# A nanobody against an NlpC/P60 domain

We began with a nanobody lying against one face of its target, an NlpC/P60 domain-containing protein from Selenomonadales. All the structures and binding effects described here came from computer models, and none should be taken as an experimental result.

The target sequence: MINLNDLIGIPFKDGGRDLTGIDCWGLSCEVFSRYGITLPDYHISAMDTAKIGQQMIESECEWLEVTAPLPVPCLVVIRLACGSWANHVGVYIGSGKFIHAYSASGVCITRTYDPGWKNKIIGYYVPKG

The starting nanobody: EVQLVESGGGLVQAGGSLRLSCAASGFTVSDHLMYWYRQAPGKEREWVAAIDSSGKTAYADSVKGRFTISRDNSKNTVYLQMNSLKPEDTAVYYCNVKVLDPDYDVGEYWGQGTQVTVSS

The two are predicted to dock like this:
Amino acid sequence: MINLNDLIGIPFKDGGRDLTGIDCWGLSCEVFSRYGITLPDYHISAMDTAKIGQQMIESECEWLEVTAPLPVPCLVVIRLACGSWANHVGVYIGSGKFIHAYSASGVCITRTYDPGWKNKIIGYYVPKG
Amino acid sequence: EVQLVESGGGLVQAGGSLRLSCAASGFTVSDHLMYWYRQAPGKEREWVAAIDSSGKTAYADSVKGRFTISRDNSKNTVYLQMNSLKPEDTAVYYCNVKVLDPDYDVGEYWGQGTQVTVSS
Repeated sequence: MINLNDLIGIPFKDGGRDLTGIDCWGLSCEVFSRYGITLPDYHISAMDTAKIGQQMIESECEWLEVTAPLPVPCLVVIRLACGSWANHVGVYIGSGKFIHAYSASGVCITRTYDPGWKNKIIGYYVPKG
Repeated sequence: EVQLVESGGGLVQAGGSLRLSCAASGFTVSDHLMYWYRQAPGKEREWVAAIDSSGKTAYADSVKGRFTISRDNSKNTVYLQMNSLKPEDTAVYYCNVKVLDPDYDVGEYWGQGTQVTVSS
């Protein structure tokens, strides 16, 4: 089992990368790294979290959409509010759960079928090899 | 079973020092993000300090420069060294951890707390 215990509870901070604060992309990169996968360099430090999904769509995309049974890890792409762009991400870790850094709660684990989240999930993606 | 047991509280004069201990069992402190919180009478529980698995620390502004969080991995224990104590530091101090089970359900655990009273 990959150790994720030391990530739970880190507060949200846009552009954050340490225990004082982390954002959704920074968390996703850390979790993938723990699974031995380096995410593509899309200049994460310059990425606006509100535009993460837009950057994934507009890049020469290195991401493949996946469906059930979902691989671990895979990226969970989310649209939090009104608008045409995905603006949040997390990492599927198995057992119907994903880990993410969310502005209201910091780093937490959420069920993919949670009524507050299930209709906001746009899709699941893995980086092309 | 996850357990946290705080100790080391007491009555101290302003300007004095105390060291709190949080003895942990049922998990390994060095694999987790460990917190100290405090709660004064009639107030909400507030965050004080944190230490992560790499040993990095963070502090609330009200205690920076006066309090130091640390751990001893061989004793599975987290400490809070409190110096230059002020009457406003009077509170019950709690340690806190969130622990994942094998199914990634999060359990949140608190100790029973230890009273710190700072007299003027």

Residues are numbered sequentially along each chain, without an antibody numbering scheme.

The nanobody brought all three CDR loops to the target. In CDR1, His32 hydrogen-bonded to the target's Asn5, Leu33 rested against its Asp6 and Ile10, and Tyr35 hydrogen-bonded to the backbone of its Gly9. CDR2 covered the target's Leu19 and made a hydrogen bond from Ser53 to Asp6. From CDR3, Lys98, Leu100 and Val106 gathered around the target's Ile8, Tyr104 reached over to its Ile93, and Asp105 formed salt bridges with its Lys97 and Arg111.

Each round applied substitutions to the best nanobody found up to then, which we'll call the working design.

## The CDR3 tip and the target's N-terminal stretch

In the first round, predicted engagement of the target by the Leu33Glu/Ser53Arg/Tyr104Arg variant waned. The model could not place this variant reliably, so we had only the old contacts to reason from. Glu33 would have put a negative charge beside the target's Asp6, and Arg53 replaced a small hydrogen-bonding partner of that same aspartate with a long side chain. Arg104 brought positive charge to a greasy patch made of the target's Met1, Ile93 and Ile109. Any of these could have been responsible.

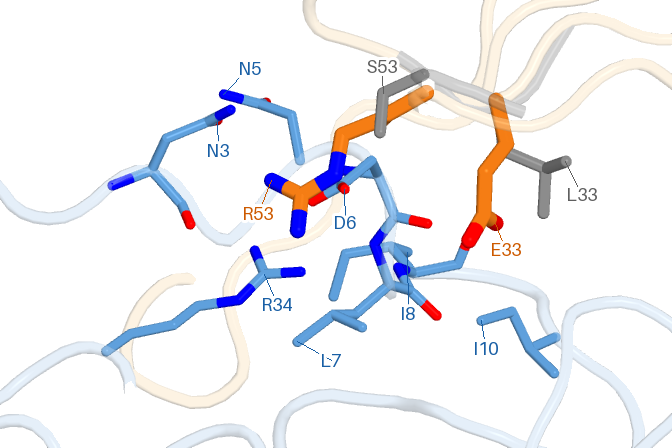
Leu33Glu and Ser53Arg laid onto the earlier pose near the target's Asn5, Asp6 and Ile10, with old side chains in gray, new ones in orange and target residues in blue. Only one of the repeated predictions is pictured each time, with dashes for its possible hydrogen bonds; some don't hold up in repeat predictions, and the text doesn't count them.

What Pro102Lys/Tyr104Ser did to predicted binding, relative to the working design, was reduce it. Again, no dependable pose emerged. Pro102 had only grazed the target's Met1, though its rigid ring may have helped shape the loop. Serine at 104 was probably too small and polar to cover the hydrophobic patch as tyrosine had, but the two effects could not be separated.

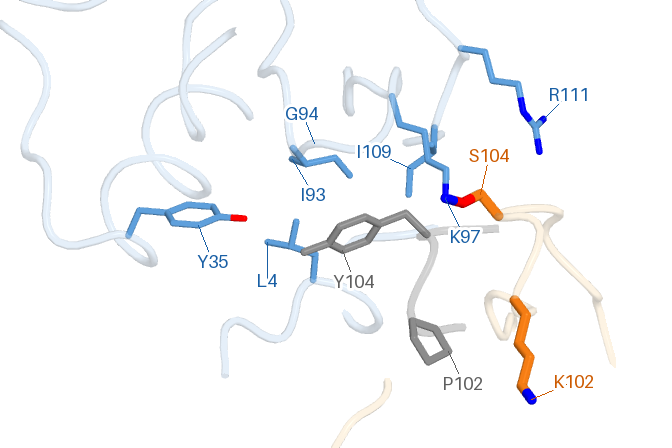
Pro102Lys and Tyr104Ser, shown with the target's Leu4, Ile93, Lys97 and Ile109.

For modelled binding to the target, Leu100Phe/Tyr104Arg was harmful, and the variant's position was left uncertain. Leu100 had nestled among the target's Leu4, Asn5, Ile8 and Ile109, with its backbone hydrogen-bonded to Asn5. A phenyl ring may have been too bulky there. Arg104 had also been part of the first round's loss, however, so phenylalanine could not take the blame alone.

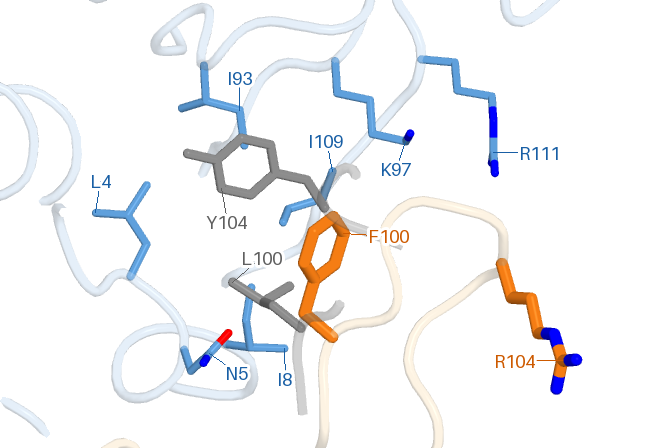
Leu100Phe and Tyr104Arg beside the target's Leu4, Ile8, Ile93 and Ile109.

## CDR1 and CDR2, from the target's Asn3 to its Leu19

For the Asp31Pro/Asp52Gly variant, we expected binding to be weaker than the working design's. The model settled on no clear arrangement. Asp31 had brushed the target's Asn3, Asn5 and Asp6, while Asp52 had leaned on its Leu19. Proline restricts a backbone and glycine loosens it, so either might have disturbed its loop, and glycine also left no side chain to meet Leu19.

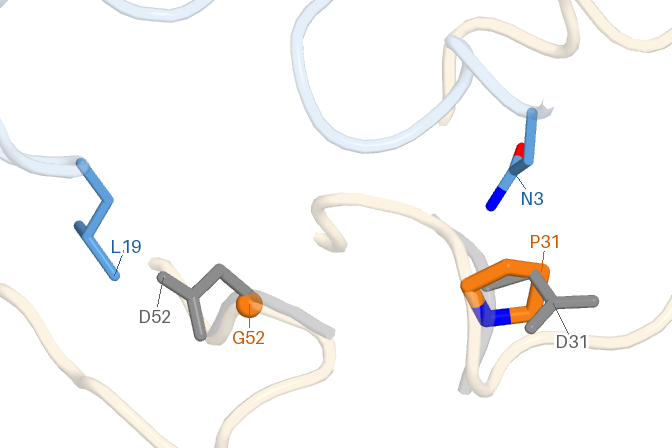
Asp31Pro and Asp52Gly laid onto the earlier pose, with the target's Asn3 and Leu19.

Relative to the working design, Leu33Gly made the nanobody a poorer predicted binder. Here a single substitution was enough to leave the pose in doubt. Leucine had filled the space against the target's Asp6 and Ile10, and the likely lesson was that this position needed a side chain to occupy it.

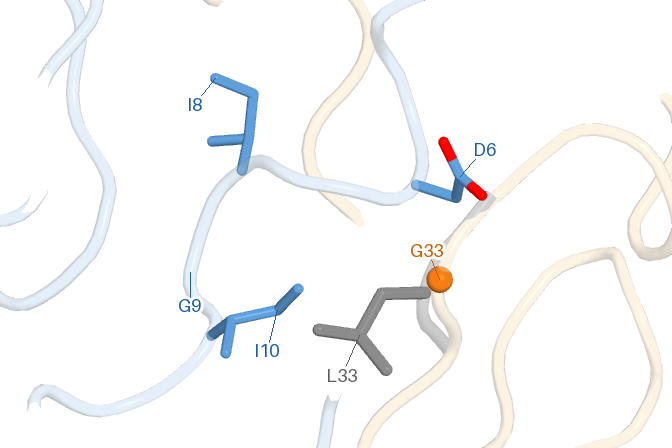
Leu33Gly next to the target's Asp6, Ile8, Gly9 and Ile10.

The computed binding outcome for Thr57Arg, compared with the working design, was a wash. Threonine had only skimmed the target's Leu19, and arginine did the same, suggesting that the position lay too far toward the edge to matter much. The substitution was not kept, and the starting nanobody remained the working design.

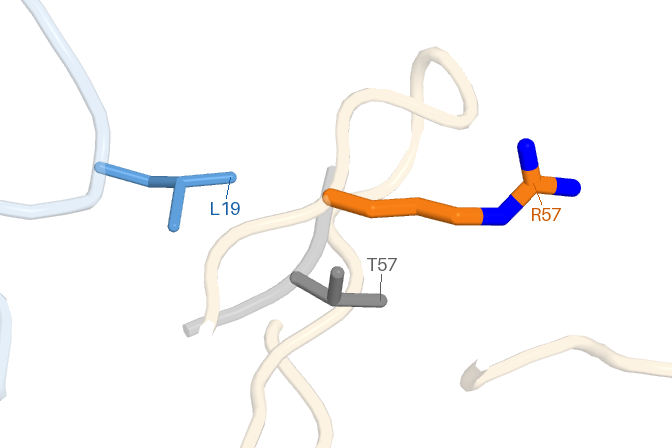
Thr57Arg and the target's Leu19.

## Around the target's Ile8 and Ile10

Modelled engagement of the target by the Val99Lys/Tyr104Leu variant weakened, and no trustworthy pose was found. Val99 had made only glancing contact with the target's Asn5, but it sat between two contact residues, and a lysine might have unsettled that stretch of CDR3. Leucine kept position 104 hydrophobic while shortening its reach. The pair did not reveal which change mattered.

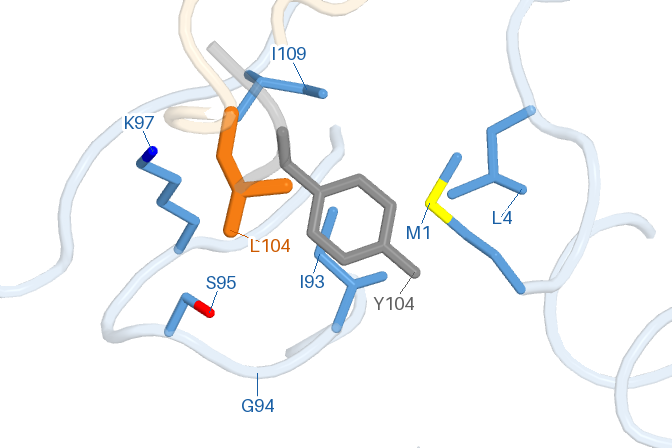
Tyr104Leu laid onto the earlier pose, near the target's Met1, Ile93, Gly94 and Ile109.

The predicted effect of Leu33Arg/Lys98Tyr/Leu100Ile on binding was to improve it, and this variant became the working design. Arg33 no longer rested on the target's Asp6, but it kept the contact with Ile10 and added a hydrogen bond to the backbone of Leu19. Arginine can do both jobs because it has a hydrocarbon stem and a tip rich in hydrogen-bond donors.

Tyr98 gave up lysine's contact with the target's Gly9 and stayed against Ile8, offering that hydrophobic residue an uncharged ring. Ile100 preserved the contacts leucine had made, including the backbone hydrogen bond to Asn5. The new bond from Arg33 was an appealing explanation for the gain, but the three substitutions were never tested separately.

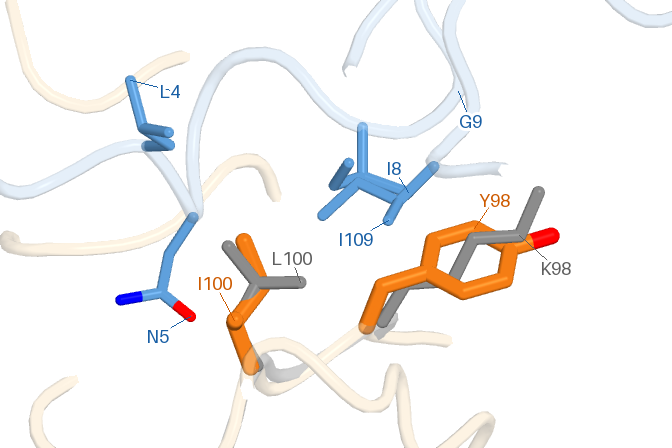
Lys98Tyr and Leu100Ile around the target's Leu4, Asn5, Ile8 and Ile109.

For predicted binding, Arg33Phe/Ile100Pro/Asp101Ser was severely harmful, leaving no reliable pose. Phenylalanine could not supply arginine's hydrogen bond to the target's Leu19 backbone. Proline at 100 lacked an amide hydrogen and constrained the chain, so it could have upset both the backbone bond to the target's Asn5 and the fit against Ile8. Asp101 had made no lasting contact with the target, although an effect on loop shape remained possible.

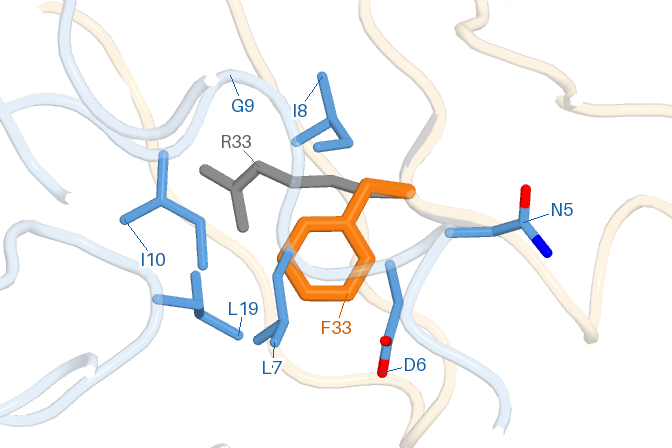
Arg33Phe laid onto the earlier pose, with the target's Asp6, Ile10 and Leu19.

For Tyr35Gln/Ser53Thr/Lys56Phe, we expected binding to be far weaker than the working design's. The model could not position this variant with any certainty. The nanobody's Tyr35 had by then been lying against the target's Gly9 and hydrogen-bonding to the backbone of Ile8, and the shorter, more flexible glutamine may have failed to reach. Threonine kept the hydroxyl at 53, but its extra methyl might have crowded the bond to the target's Asp6. Lys56 had held no consistent contact in this working design, so the other two were the more obvious suspects.

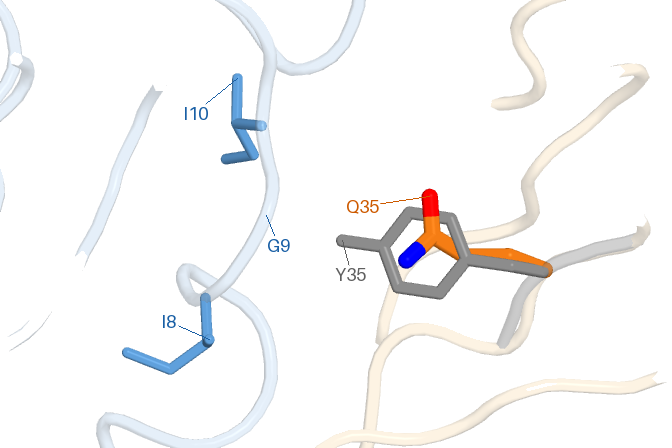
Tyr35Gln laid onto the earlier pose beside the target's Ile8, Gly9 and Ile10.

## The rim of the interface

Relative to the working design, Asp105Trp made the nanobody a much poorer binder in the prediction, with no well-defined pose. Asp105 had paired its negative charge with the target's Lys97 and Arg111. Tryptophan removed those salt bridges and put a large neutral ring in their place. Because it came alone, this substitution was good evidence that the site favored a small acidic residue.

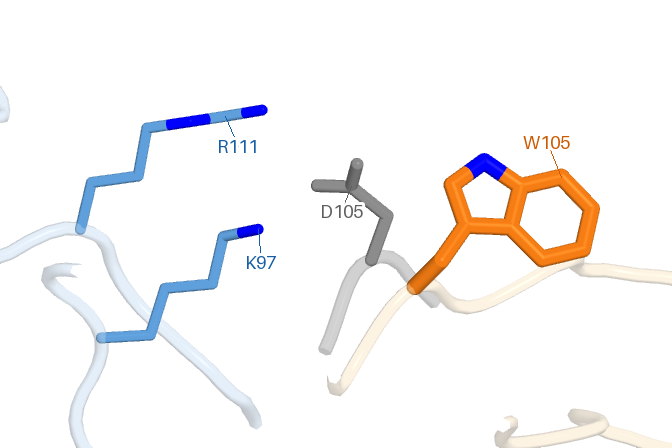
Asp105Trp laid onto the earlier pose, facing the target's Lys97 and Arg111.

The modelled binding outcome for Asp31Leu was a gain over the working design, and it was carried forward. Both residues made the same backbone hydrogen bond to the target's Asn3, so the contacts did not explain the result. Removing a negative charge near the target's Asp6 may have helped. The earlier proline had removed that charge too, but it also restricted the backbone and came with a second substitution.

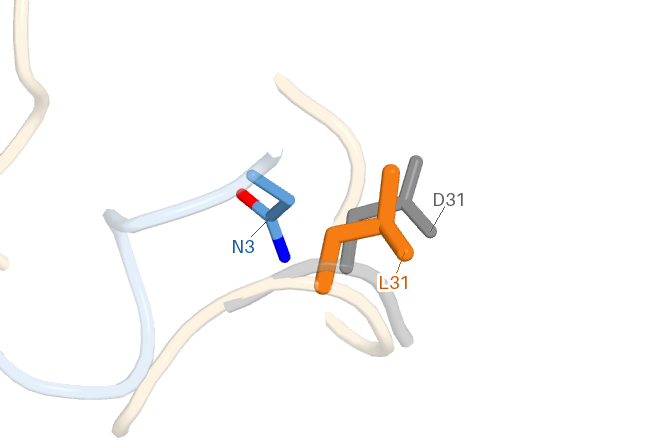
Asp31Leu and the target's Asn3.

Predicted engagement of the target by the Tyr98Trp/Tyr104Leu variant diminished. Trp98 still lay against the target's Ile8, while Leu104 kept the contact with Ile93 and exchanged Lys97 for Gly94. Elsewhere, the nanobody's Tyr35 lost its hydrogen bond to the Ile8 backbone. The larger ring at 98 may have displaced that tyrosine, though this round could not separate the two substitutions.

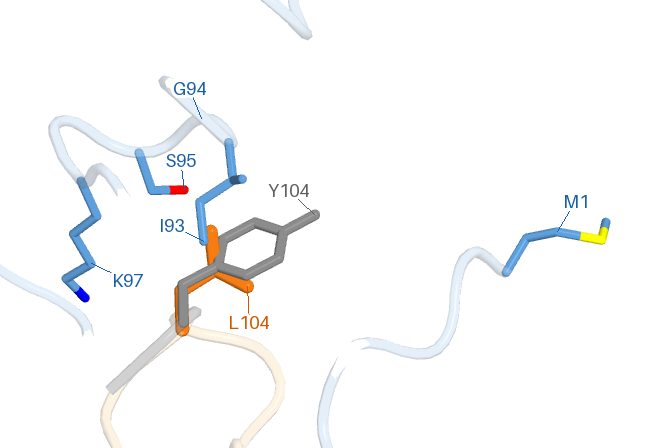
Tyr104Leu with the target's Met1, Ile93, Gly94 and Lys97.

What Ser54Glu/Gly107Tyr did to computed binding was strengthen it, and both substitutions entered the working design. Ser54 had made no persistent contact, whereas the longer glutamate reached the target's Leu19, presumably using the hydrocarbon part of its side chain. Position 107 had no stable contact before or after, but the nanobody's Tyr104 picked up one with the target's Leu4. Replacing a flexible glycine may have steadied CDR3, and either substitution could have contributed.

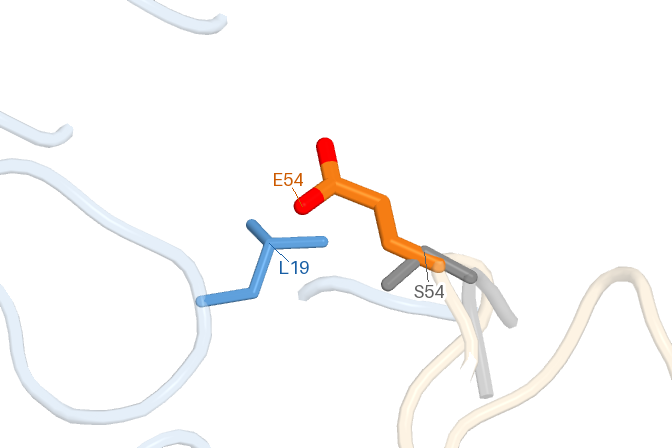
Ser54Glu beside the target's Leu19.

For predicted binding to the target, Asp52Ser/Tyr104Leu was beneficial, and the pair was kept. Ser52 only brushed the target's Leu19, on which aspartate had rested. Leu104 met the target's Ile93 and Gly94, giving up tyrosine's contacts with Met1, Leu4, Lys97 and Ile109, so the contacts offered no clear reason for the gain.

Serine may have relieved repulsion with the nanobody's new Glu54. Leu104 had also appeared in two losing variants, each with a different partner and background, so we could conclude only that it was acceptable in this setting.

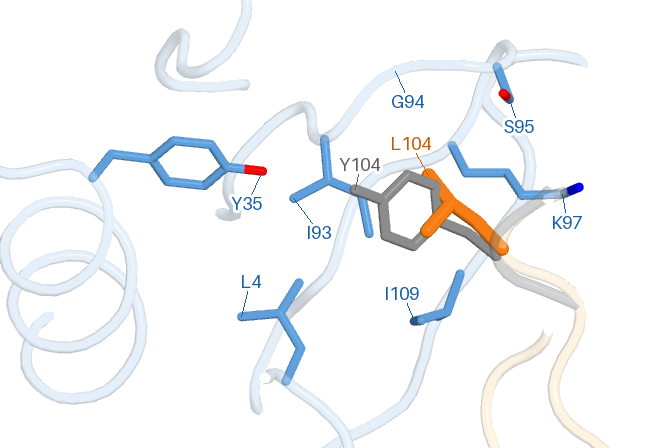
Tyr104Leu among the target's Leu4, Ile93, Gly94, Lys97 and Ile109.

## The assembled interface

That variant was the best design overall. It carried Asp31Leu/Leu33Arg/Asp52Ser/Ser54Glu/Lys98Tyr/Leu100Ile/Tyr104Leu/Gly107Tyr, had a confidently modelled interface, and was predicted to bind far better than the starting nanobody.

Its sequence: EVQLVESGGGLVQAGGSLRLSCAASGFTVSLHRMYWYRQAPGKEREWVAAISSEGKTAYADSVKGRFTISRDNSKNTVYLQMNSLKPEDTAVYYCNVYVIDPDLDVYEYWGQGTQVTVSS

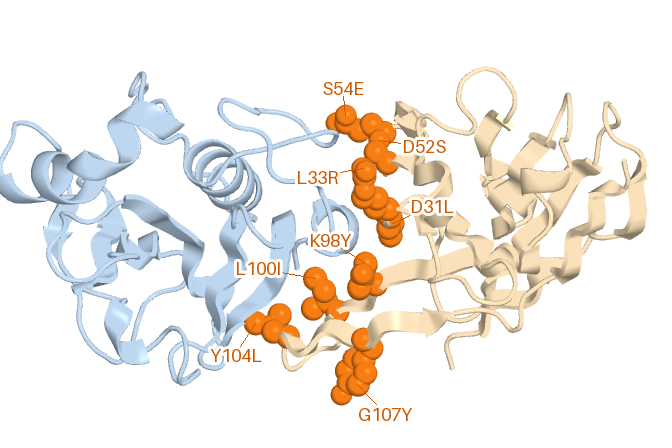
The whole final complex, with the target in pale blue, the nanobody in pale orange and the side chains that differ from the start as orange spheres.

## What the target wanted

The predictions favored hydrophobic cover for the target's Ile8 and Ile109, supplied by a branched aliphatic residue at nanobody position 100 together with Val106, and with Tyr98 also against Ile8. They favored Asp105 opposite the target's Lys97 and Arg111, and leucine or tyrosine at 104 over its Ile93.

Around that core, the preferred design made hydrogen bonds to the target's backbone, from Tyr35 to Ile8 and Gly9 and from Arg33 to Leu19, with the arginine also covering Ile10. It kept a small serine at 53 for the target's Asp6 and placed Glu54 against Leu19. Leucine was favored over aspartate at 31.

The clearest things to avoid, in these predictions, were stripping the side chain from position 33 and replacing the acid at 105 with a bulky neutral residue. Proline at 31 or 100, larger rings at 98 or 100, arginine or serine at 104, and changes to Tyr35 or Ser53 all appeared only in variants predicted to bind more weakly. Those warnings were less certain, because each of these substitutions came with others.